Review of a nanobody against the periplasmic component of the mercuric transport protein

A loop cysteine, the first of the pair with which this protein captures mercury, is the most distinctive residue of the site. The target is the periplasmic component of the mercuric transport protein from Betaproteobacteria, and the binder is a nanobody (VHH) of 123 residues. All structures are computed, and each verdict on binding is predicted from the modeled interface, not measured.

Target sequence: MRNILMIAATNLWVSVALAGAPQTVTLDVKNMYCDLCPVTVRKSLEHVPGVAEAKVDFAQKTATVKFDPDRATAAVLVKATTDAGFPSAVHK

Starting nanobody: QVQLVESGGGLVQAGGSLRLSCTASGRTDSILLIAWFRQAPGKERDRVSAIFWDDGFTWYHDSVKGRFTISRDNAKNTVYLQMNSLKPEDTAVYYCAALERGGTPREPHYAYWGQGTQVTVSS

The predicted pose of the binder on its target:
């Protein structure tokens, strides 16, 4: 009489997507002429999955975005600001 | 289509408080943000505060920071502007306005406006 506890642990496969090395891109942002405009641009970028940080420079009309390249792309970031009414392009 | 109805304006002594309400109805899922504007006689209309519809992020003009607080009751589709430490310079008609997705937060792009509510701050 031996109690054999066979705990069948169902291995829950947790697929953790490891973040790639962060990338930074600077966008030239159009239509940013009002005092609420920088906030709207920043929020449009922060809502993109994979964005860690977005900093808007109102004087230079730029947005600098730190993001996970496995989750976001520069094209998606450009689309995000454009859909918010602020067309943008990657700064050379 | 969105309808906006303001209430809560009135006459108050300097240093007093008022709370404005803006109730949205209709197709509110298209709203990006609600803003409060004010216009005093002979002056340009100015945005004093805004709240983003989805996450409640708030913005304040420097002239009202620390005195005004904007908030939203999601269940009632209502935005509030709590105005404390009121000054005679705050005297204006106050309007709530809705910006739909795809517009910039510049005044001509606000598609829906309330009728306005008068706020008068006596010295």
């Amino acid at each position: 009489m031996r109690n054999i506890l066979m705990i069948a642990a169902t291995n829950l496969w947790v697929s953790v997507a490891l973040a790639g090395a962060p990338q930074t891109v600077t966008l030239d942002v159009k239509n940013m002429y009002c005092d609420l405009c920088p906030v709207t641009v920043r929020k449009s970028l922060e809502h993109v999955p994979g964005v860690a940080e977005a900093k808007v420079d109102f004087a230079q009309k730029t947005a600098t975005v730190k993001f996970d390249p496995d989750r976001a792309t520069a094209a998606v970031l450009v689309k995000a600001t454009t859909d918010a009414g602020f067309p943008s392009a990657v700064h050379k | 289509q969105v309808q906006l109805v303001e209430s809560g304006g009135g006459l108050v002594q300097a240093g007093g408080s008022l709370r404005l309400s803006c109730t949205a109805s209709g197709r509110t899922d298209s709203i990006l943000l609600i803003a409060w504007f004010r216009q005093a006689p002979g002056k340009e209309r100015d945005r004093v505060s805004a709240i983003f519809w989805d996450d409640g992020f708030t913005w304040y003009h420097d002239s009202v920071k620390g005195r005004f607080t904007i908030s939203r009751d999601n269940a009632k589709n209502t935005v509030y502007l709590q105005m404390n430490s009121l000054k005679p310079e705050d005297t204006a008609v106050y309007y709530c306005a809705a910006l739909e997705r795809g517009g910039t937060p510049r005044e001509p792009h606000y598609a829906y406006w309330g009728q306005g509510t008068q706020v008068t701050v006596s010295s």

Numbering runs sequentially along each chain and follows no antibody scheme. At the start, the binder's CDR3 lays Thr104, Pro105 and Arg106 across the region around target Cys34, Cys37 and Phe86. In CDR2, Phe52 and Phe57 rest against target Val39 and Lys43, and Asp55 forms a salt bridge with that lysine. Binder Trp59 and framework Arg47 meet target Asp35 and Leu36, with the arginine pairing with the aspartate. Each trial is made from, and compared with, the best design so far, called the parent sequence.

1. L32H and P105Y are made together. Binder Leu32, in CDR1, only grazes target Thr40, while Pro105, in CDR3, nestles among target Cys34, Leu36, Cys37, Thr40 and Phe86. Per the model, binding moves downward relative to the parent sequence. The variant has no reliable placement on the target. A tyrosine is probably too large for the proline's niche, although the effects of the two replacements cannot be separated.

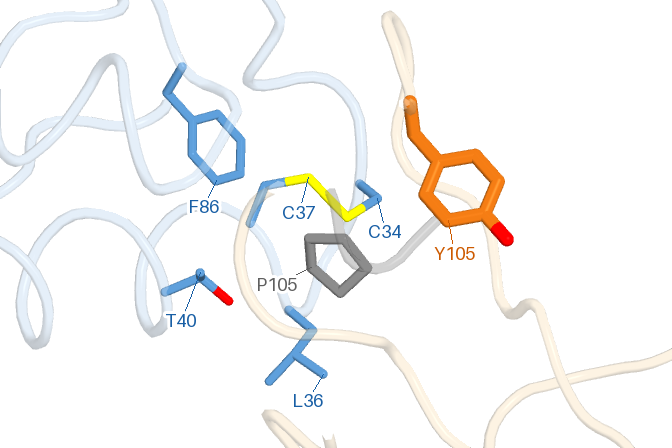
P105Y laid onto the parent's pose by target Cys34, Leu36, Cys37, Thr40 and Phe86, with the old side chain gray, the new one orange and target residues blue. Each close-up shows one of several predicted models, with close polar atoms joined by dashes; the text counts only contacts that most of the models share.

2. F52P replaces a CDR2 ring that lies against target Val39 and Lys43. It leaves the nanobody a weaker predicted binder. No dependable complex emerges, so the cause is an inference: proline removes a broad nonpolar face and also restricts the backbone, which may distort CDR2.

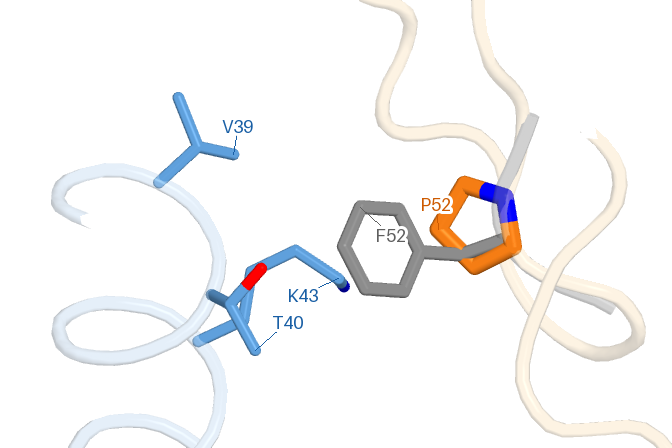
F52P laid onto the parent's pose, with target Val39, Thr40 and Lys43.

3. F57W enlarges the other CDR2 ring in contact with target Val39 and Lys43. If you make this replacement, predicted binding goes down. The indole's contacts cannot be assigned with confidence. Its extra bulk may be hard to accommodate beside the target helix.

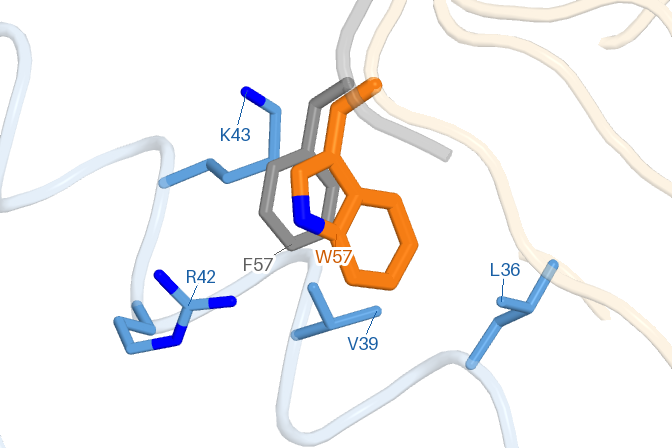
F57W with target Leu36, Val39, Arg42 and Lys43.

4. T104L changes the CDR3 threonine that sits against target Gly85 and Phe86. Modeled binding under this replacement is impaired, and the bound arrangement becomes uncertain. Leucine reaches farther, has no hydroxyl and branches later than threonine, so it may fit poorly against this target loop.

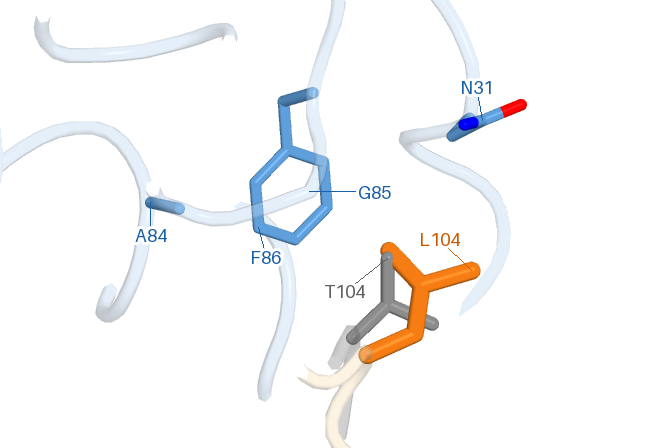
T104L with target Asn31, Ala84, Gly85 and Phe86.

5. R106Q puts a neutral amide in place of the CDR3 arginine that contacts target Cys34. As I read the prediction, this is a large gain for binding. Gln106 keeps the contact with Cys34 and adds target Tyr33, while binder Pro105 gives up its contact with target Phe86. A shorter, uncharged side chain plausibly settles more easily against the cysteine loop, where the arginine has no salt bridge to offset its charge. R106Q is carried forward into the parent sequence.

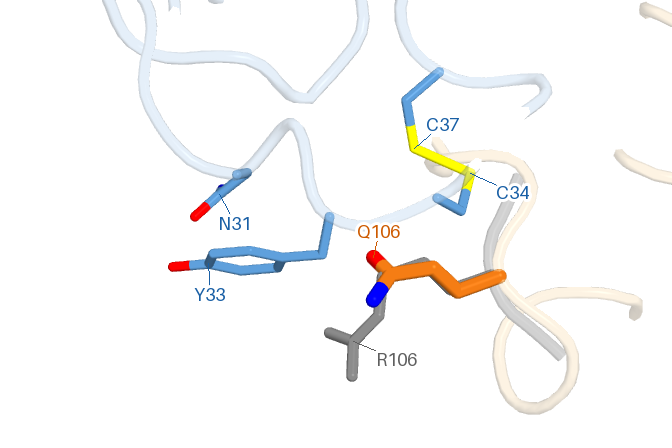
R106Q with target Asn31, Tyr33, Cys34 and Cys37.

6. F52S shrinks binder Phe52, which in the current parent sequence touches target Leu36 as well as Val39 and Lys43. The flag on this replacement is a large predicted affinity loss. The model cannot place the variant with confidence. Serine is probably too small and polar to cover the nonpolar face of the helix.

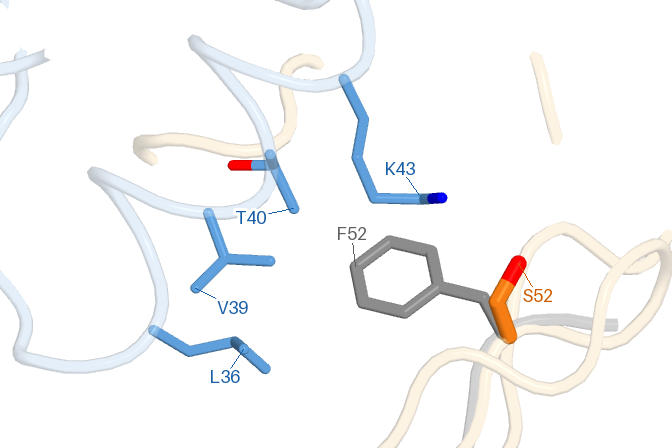
F52S laid onto the parent's pose, with target Leu36, Val39, Thr40 and Lys43.

7. Y110A removes a CDR3 ring that only brushes target Leu36. Per the model, binding moves sharply downward, and no trustworthy complex remains. So light a contact does not explain the result. The tyrosine may instead support the shape of CDR3.

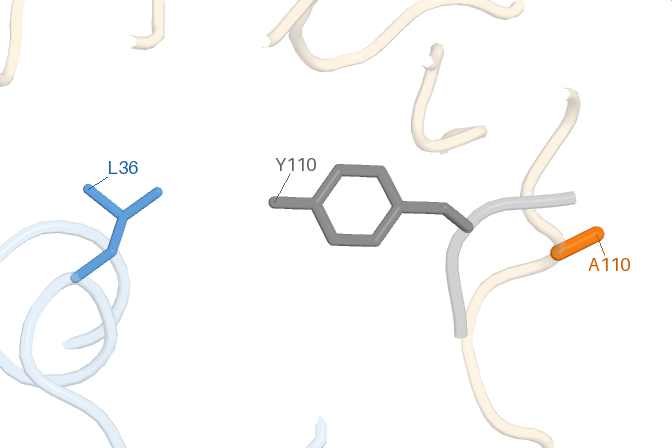
Y110A laid onto the parent's pose, with target Leu36.

8. L33F and G103N alter two marginal contacts, those of CDR1 Leu33 with target Leu36 and CDR3 Gly103 with target Ala84. The pair leaves the nanobody a much weaker predicted binder. Phe33 now presses against Leu36 and Asn103 still skims Ala84, but binder Pro105 loses target Thr40 and binder Gln106 loses target Tyr33. The added contact may come at the cost of unseating CDR3, though neither replacement is tested alone.

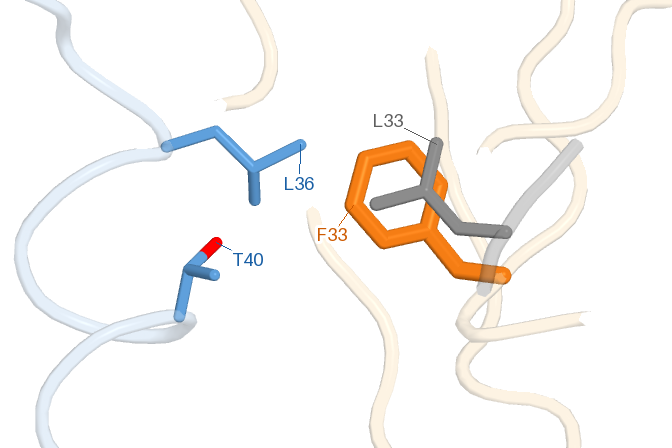
L33F with target Leu36 and Thr40.

9. D55E lengthens the CDR2 acid that forms a salt bridge with target Lys43. If you make it, expected binding goes down steeply, with no reliable geometry to inspect. Since the charge is unchanged, the likely issue is reach, or the way aspartate supports the turn in CDR2.

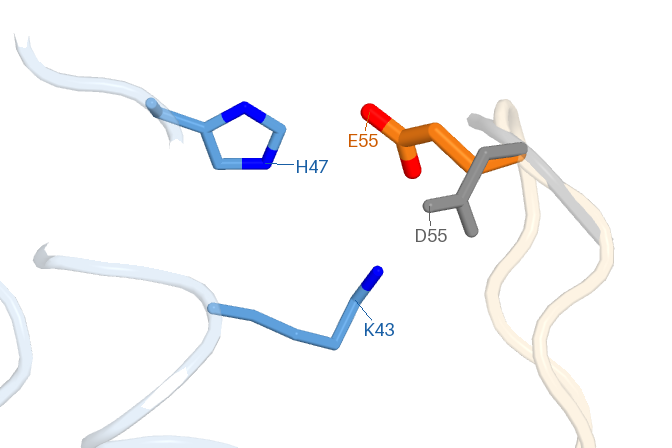
D55E laid onto the parent's pose, with target Lys43 and His47.

10. F52W puts a larger aromatic where binder Phe52 meets target Leu36, Val39 and Lys43. Computed binding is severely impaired, and the new contacts are uncertain. Taken with the proline and serine variants, this suggests that the position depends on the size and shape of phenylalanine, and that an aromatic ring alone is not enough.

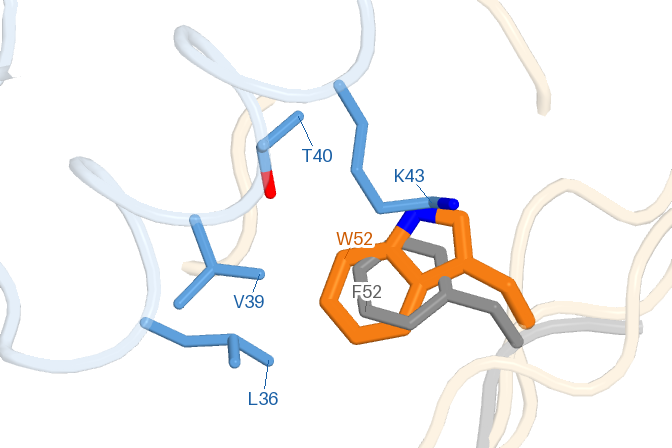
F52W with target Leu36, Val39, Thr40 and Lys43.

11. Y110M gives a flexible nonpolar chain to the binder position whose tyrosine lightly touches target Leu36. The way I see the prediction, it is a large loss for binding. The variant finds no convincing position on the target. Neither methionine nor alanine stands in for tyrosine, which points to a structural role for its ring or hydroxyl that the target contacts do not reveal.

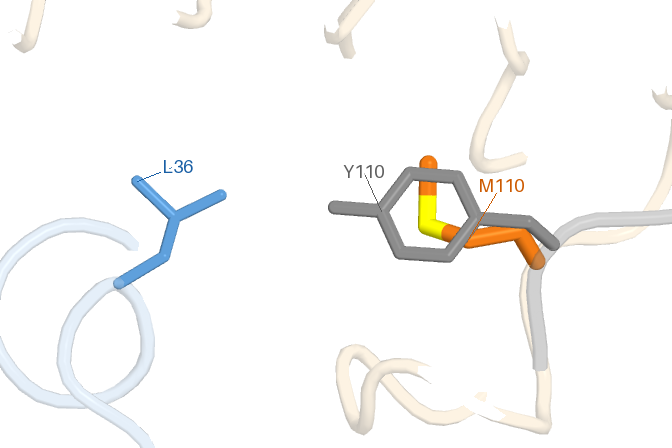
Y110M with target Leu36.

12. A50I and F57H both fall in CDR2, where Ala50 just reaches target Leu36 and Phe57 leans on target Val39 and Lys43. The pair is flagged for a large predicted loss of affinity, without a dependable bound structure. Isoleucine may crowd its neighbors, or histidine may cover the helix less well than phenylalanine. The trial cannot tell these apart.

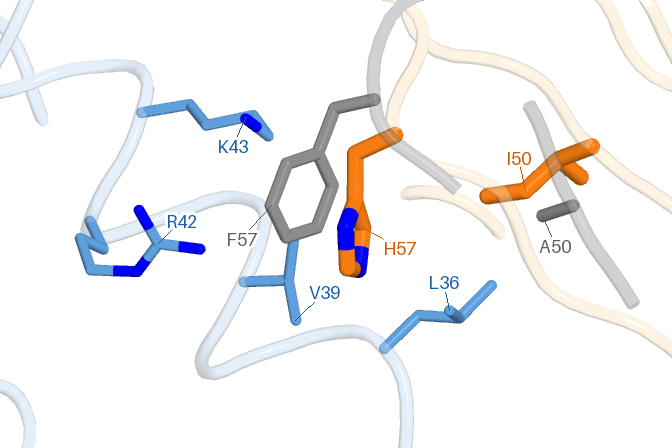
F57H and A50I with target Leu36, Val39, Arg42 and Lys43.

13. G103D adds an acid at binder Gly103, which has only a glancing contact with target Ala84. Per the model, binding moves neither clearly up nor down. Asp103 touches Ala84 just as lightly, suggesting an edge position with room for a side chain. The parent sequence keeps its glycine.

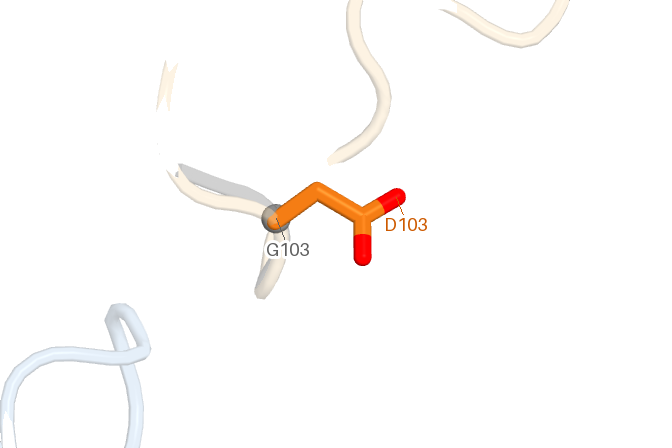
G103D, with no target residue near enough to be drawn.

14. G103I and T104L change adjacent CDR3 residues, the glycine grazing target Ala84 and the threonine resting on target Gly85 and Phe86. They leave the nanobody a far weaker binder in the model, with its placement unresolved. T104L is unfavorable alone in trial 4, on an earlier parent sequence, so it is a reasonable suspect, but isoleucine may contribute too.

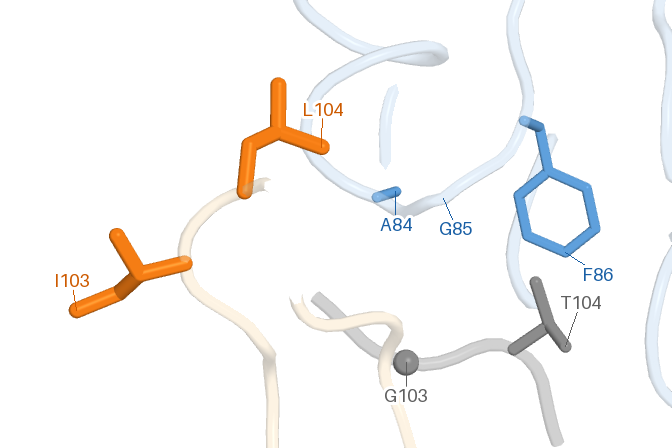
T104L and G103I laid onto the parent's pose, with target Ala84, Gly85 and Phe86.

15. F57E swaps the CDR2 ring lying against target Val39 and Lys43 for an acid. If you make this replacement, predicted binding goes up. Glu57 gives up Val39 and forms salt bridges with target Arg42 and Lys43. This position faces a basic stretch of helix, so complementary charge appears to be worth more than ring surface, which also fits the results of the tryptophan and histidine variants. F57E joins R106Q in the parent sequence.

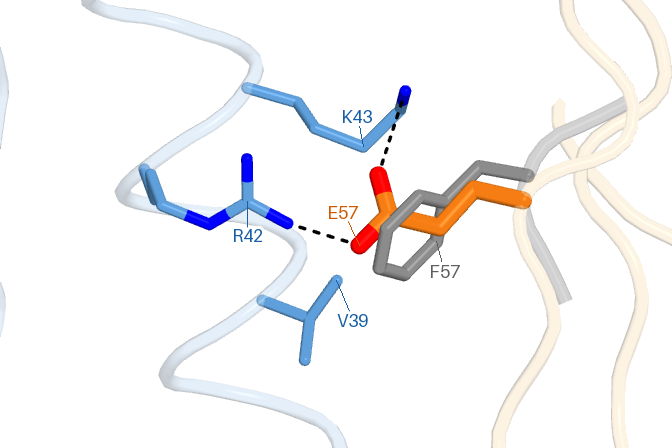
F57E with target Val39, Arg42 and Lys43.

16. T104S removes a methyl group from the binder threonine that contacts target Gly85 and Phe86. Predicted binding is strongly impaired. Ser104 makes only faint contact with target Ala84, Gly85 and Phe86, and binder Pro105 loses target Cys34. The methyl probably fills a small space and steadies the loop. With leucine also disfavored, the fit here looks narrow.

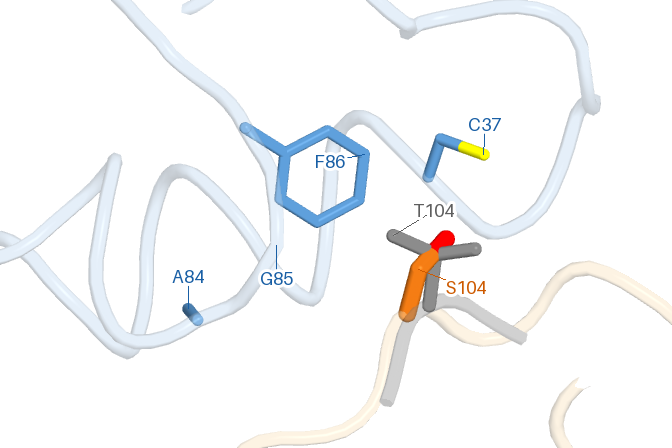
T104S with target Cys37, Ala84, Gly85 and Phe86.

17. G103L and H109N are made together in CDR3, where Gly103 skims target Ala84 and His109 has no consistent target contact. As I read the model, the pair is a gain for binding. Leu103 still only grazes Ala84 and Asn109 has no steady partner on the target, so the contacts do not explain the gain. An effect on loop conformation is possible, but neither replacement can take the credit alone. Both are carried forward.

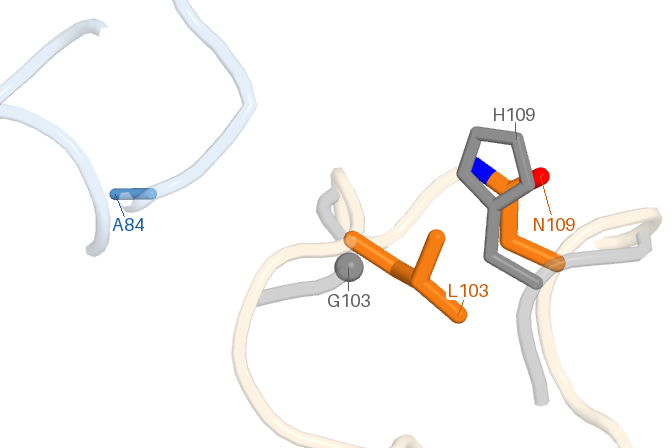
G103L and H109N with target Ala84.

The best design overall comes from trial 17 and carries F57E, G103L, R106Q and H109N. It is predicted to bind far better than the starting nanobody, and its interface is modeled with confidence.

Final nanobody: QVQLVESGGGLVQAGGSLRLSCTASGRTDSILLIAWFRQAPGKERDRVSAIFWDDGETWYHDSVKGRFTISRDNAKNTVYLQMNSLKPEDTAVYYCAALERGLTPQEPNYAYWGQGTQVTVSS

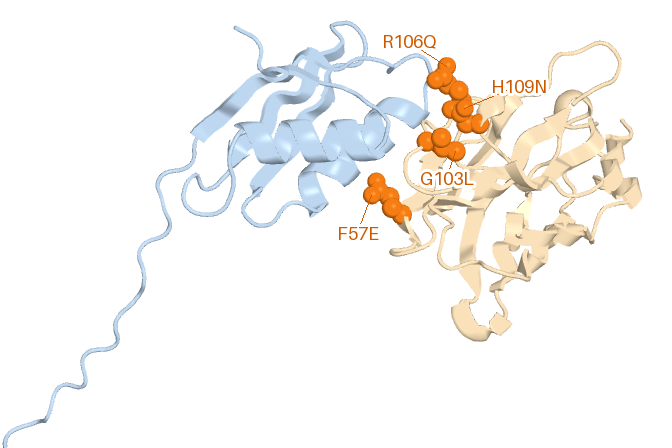
The whole final complex, with the target pale blue, the binder pale orange and the side chains changed by F57E, G103L, R106Q and H109N as orange spheres.

Along the target helix, the predictions favor a closely fitted nonpolar center with complementary charges on either side. Binder Phe52 covers target Leu36, Val39 and Lys43, and proline, serine and tryptophan all fare worse there. The basic end of the helix favors acids, with an aspartate at binder position 55 for Lys43 and a glutamate at position 57 for both Arg42 and Lys43. Lengthening the acid at 55 or enlarging the ring at 57 is disfavored. At the other end, binder Arg47 and Trp59 engage target Asp35 and Leu36 in both the starting and final designs, though no trial tests them.

Around the cysteines, the predictions favor compact, uncharged CDR3 residues: Thr104 against target Gly85 and Phe86, Pro105 against Cys34, Leu36 and Cys37, and Gln106 against Tyr33 and Cys34. Binder position 103 allows some variety, with leucine favored in company with Asn109. The models argue against making Thr104 larger or smaller, and against replacing binder Tyr110 despite its slight contact. Added bulk at binder positions 33, 50 and 105 also looks unfavorable, although that evidence comes only from paired replacements.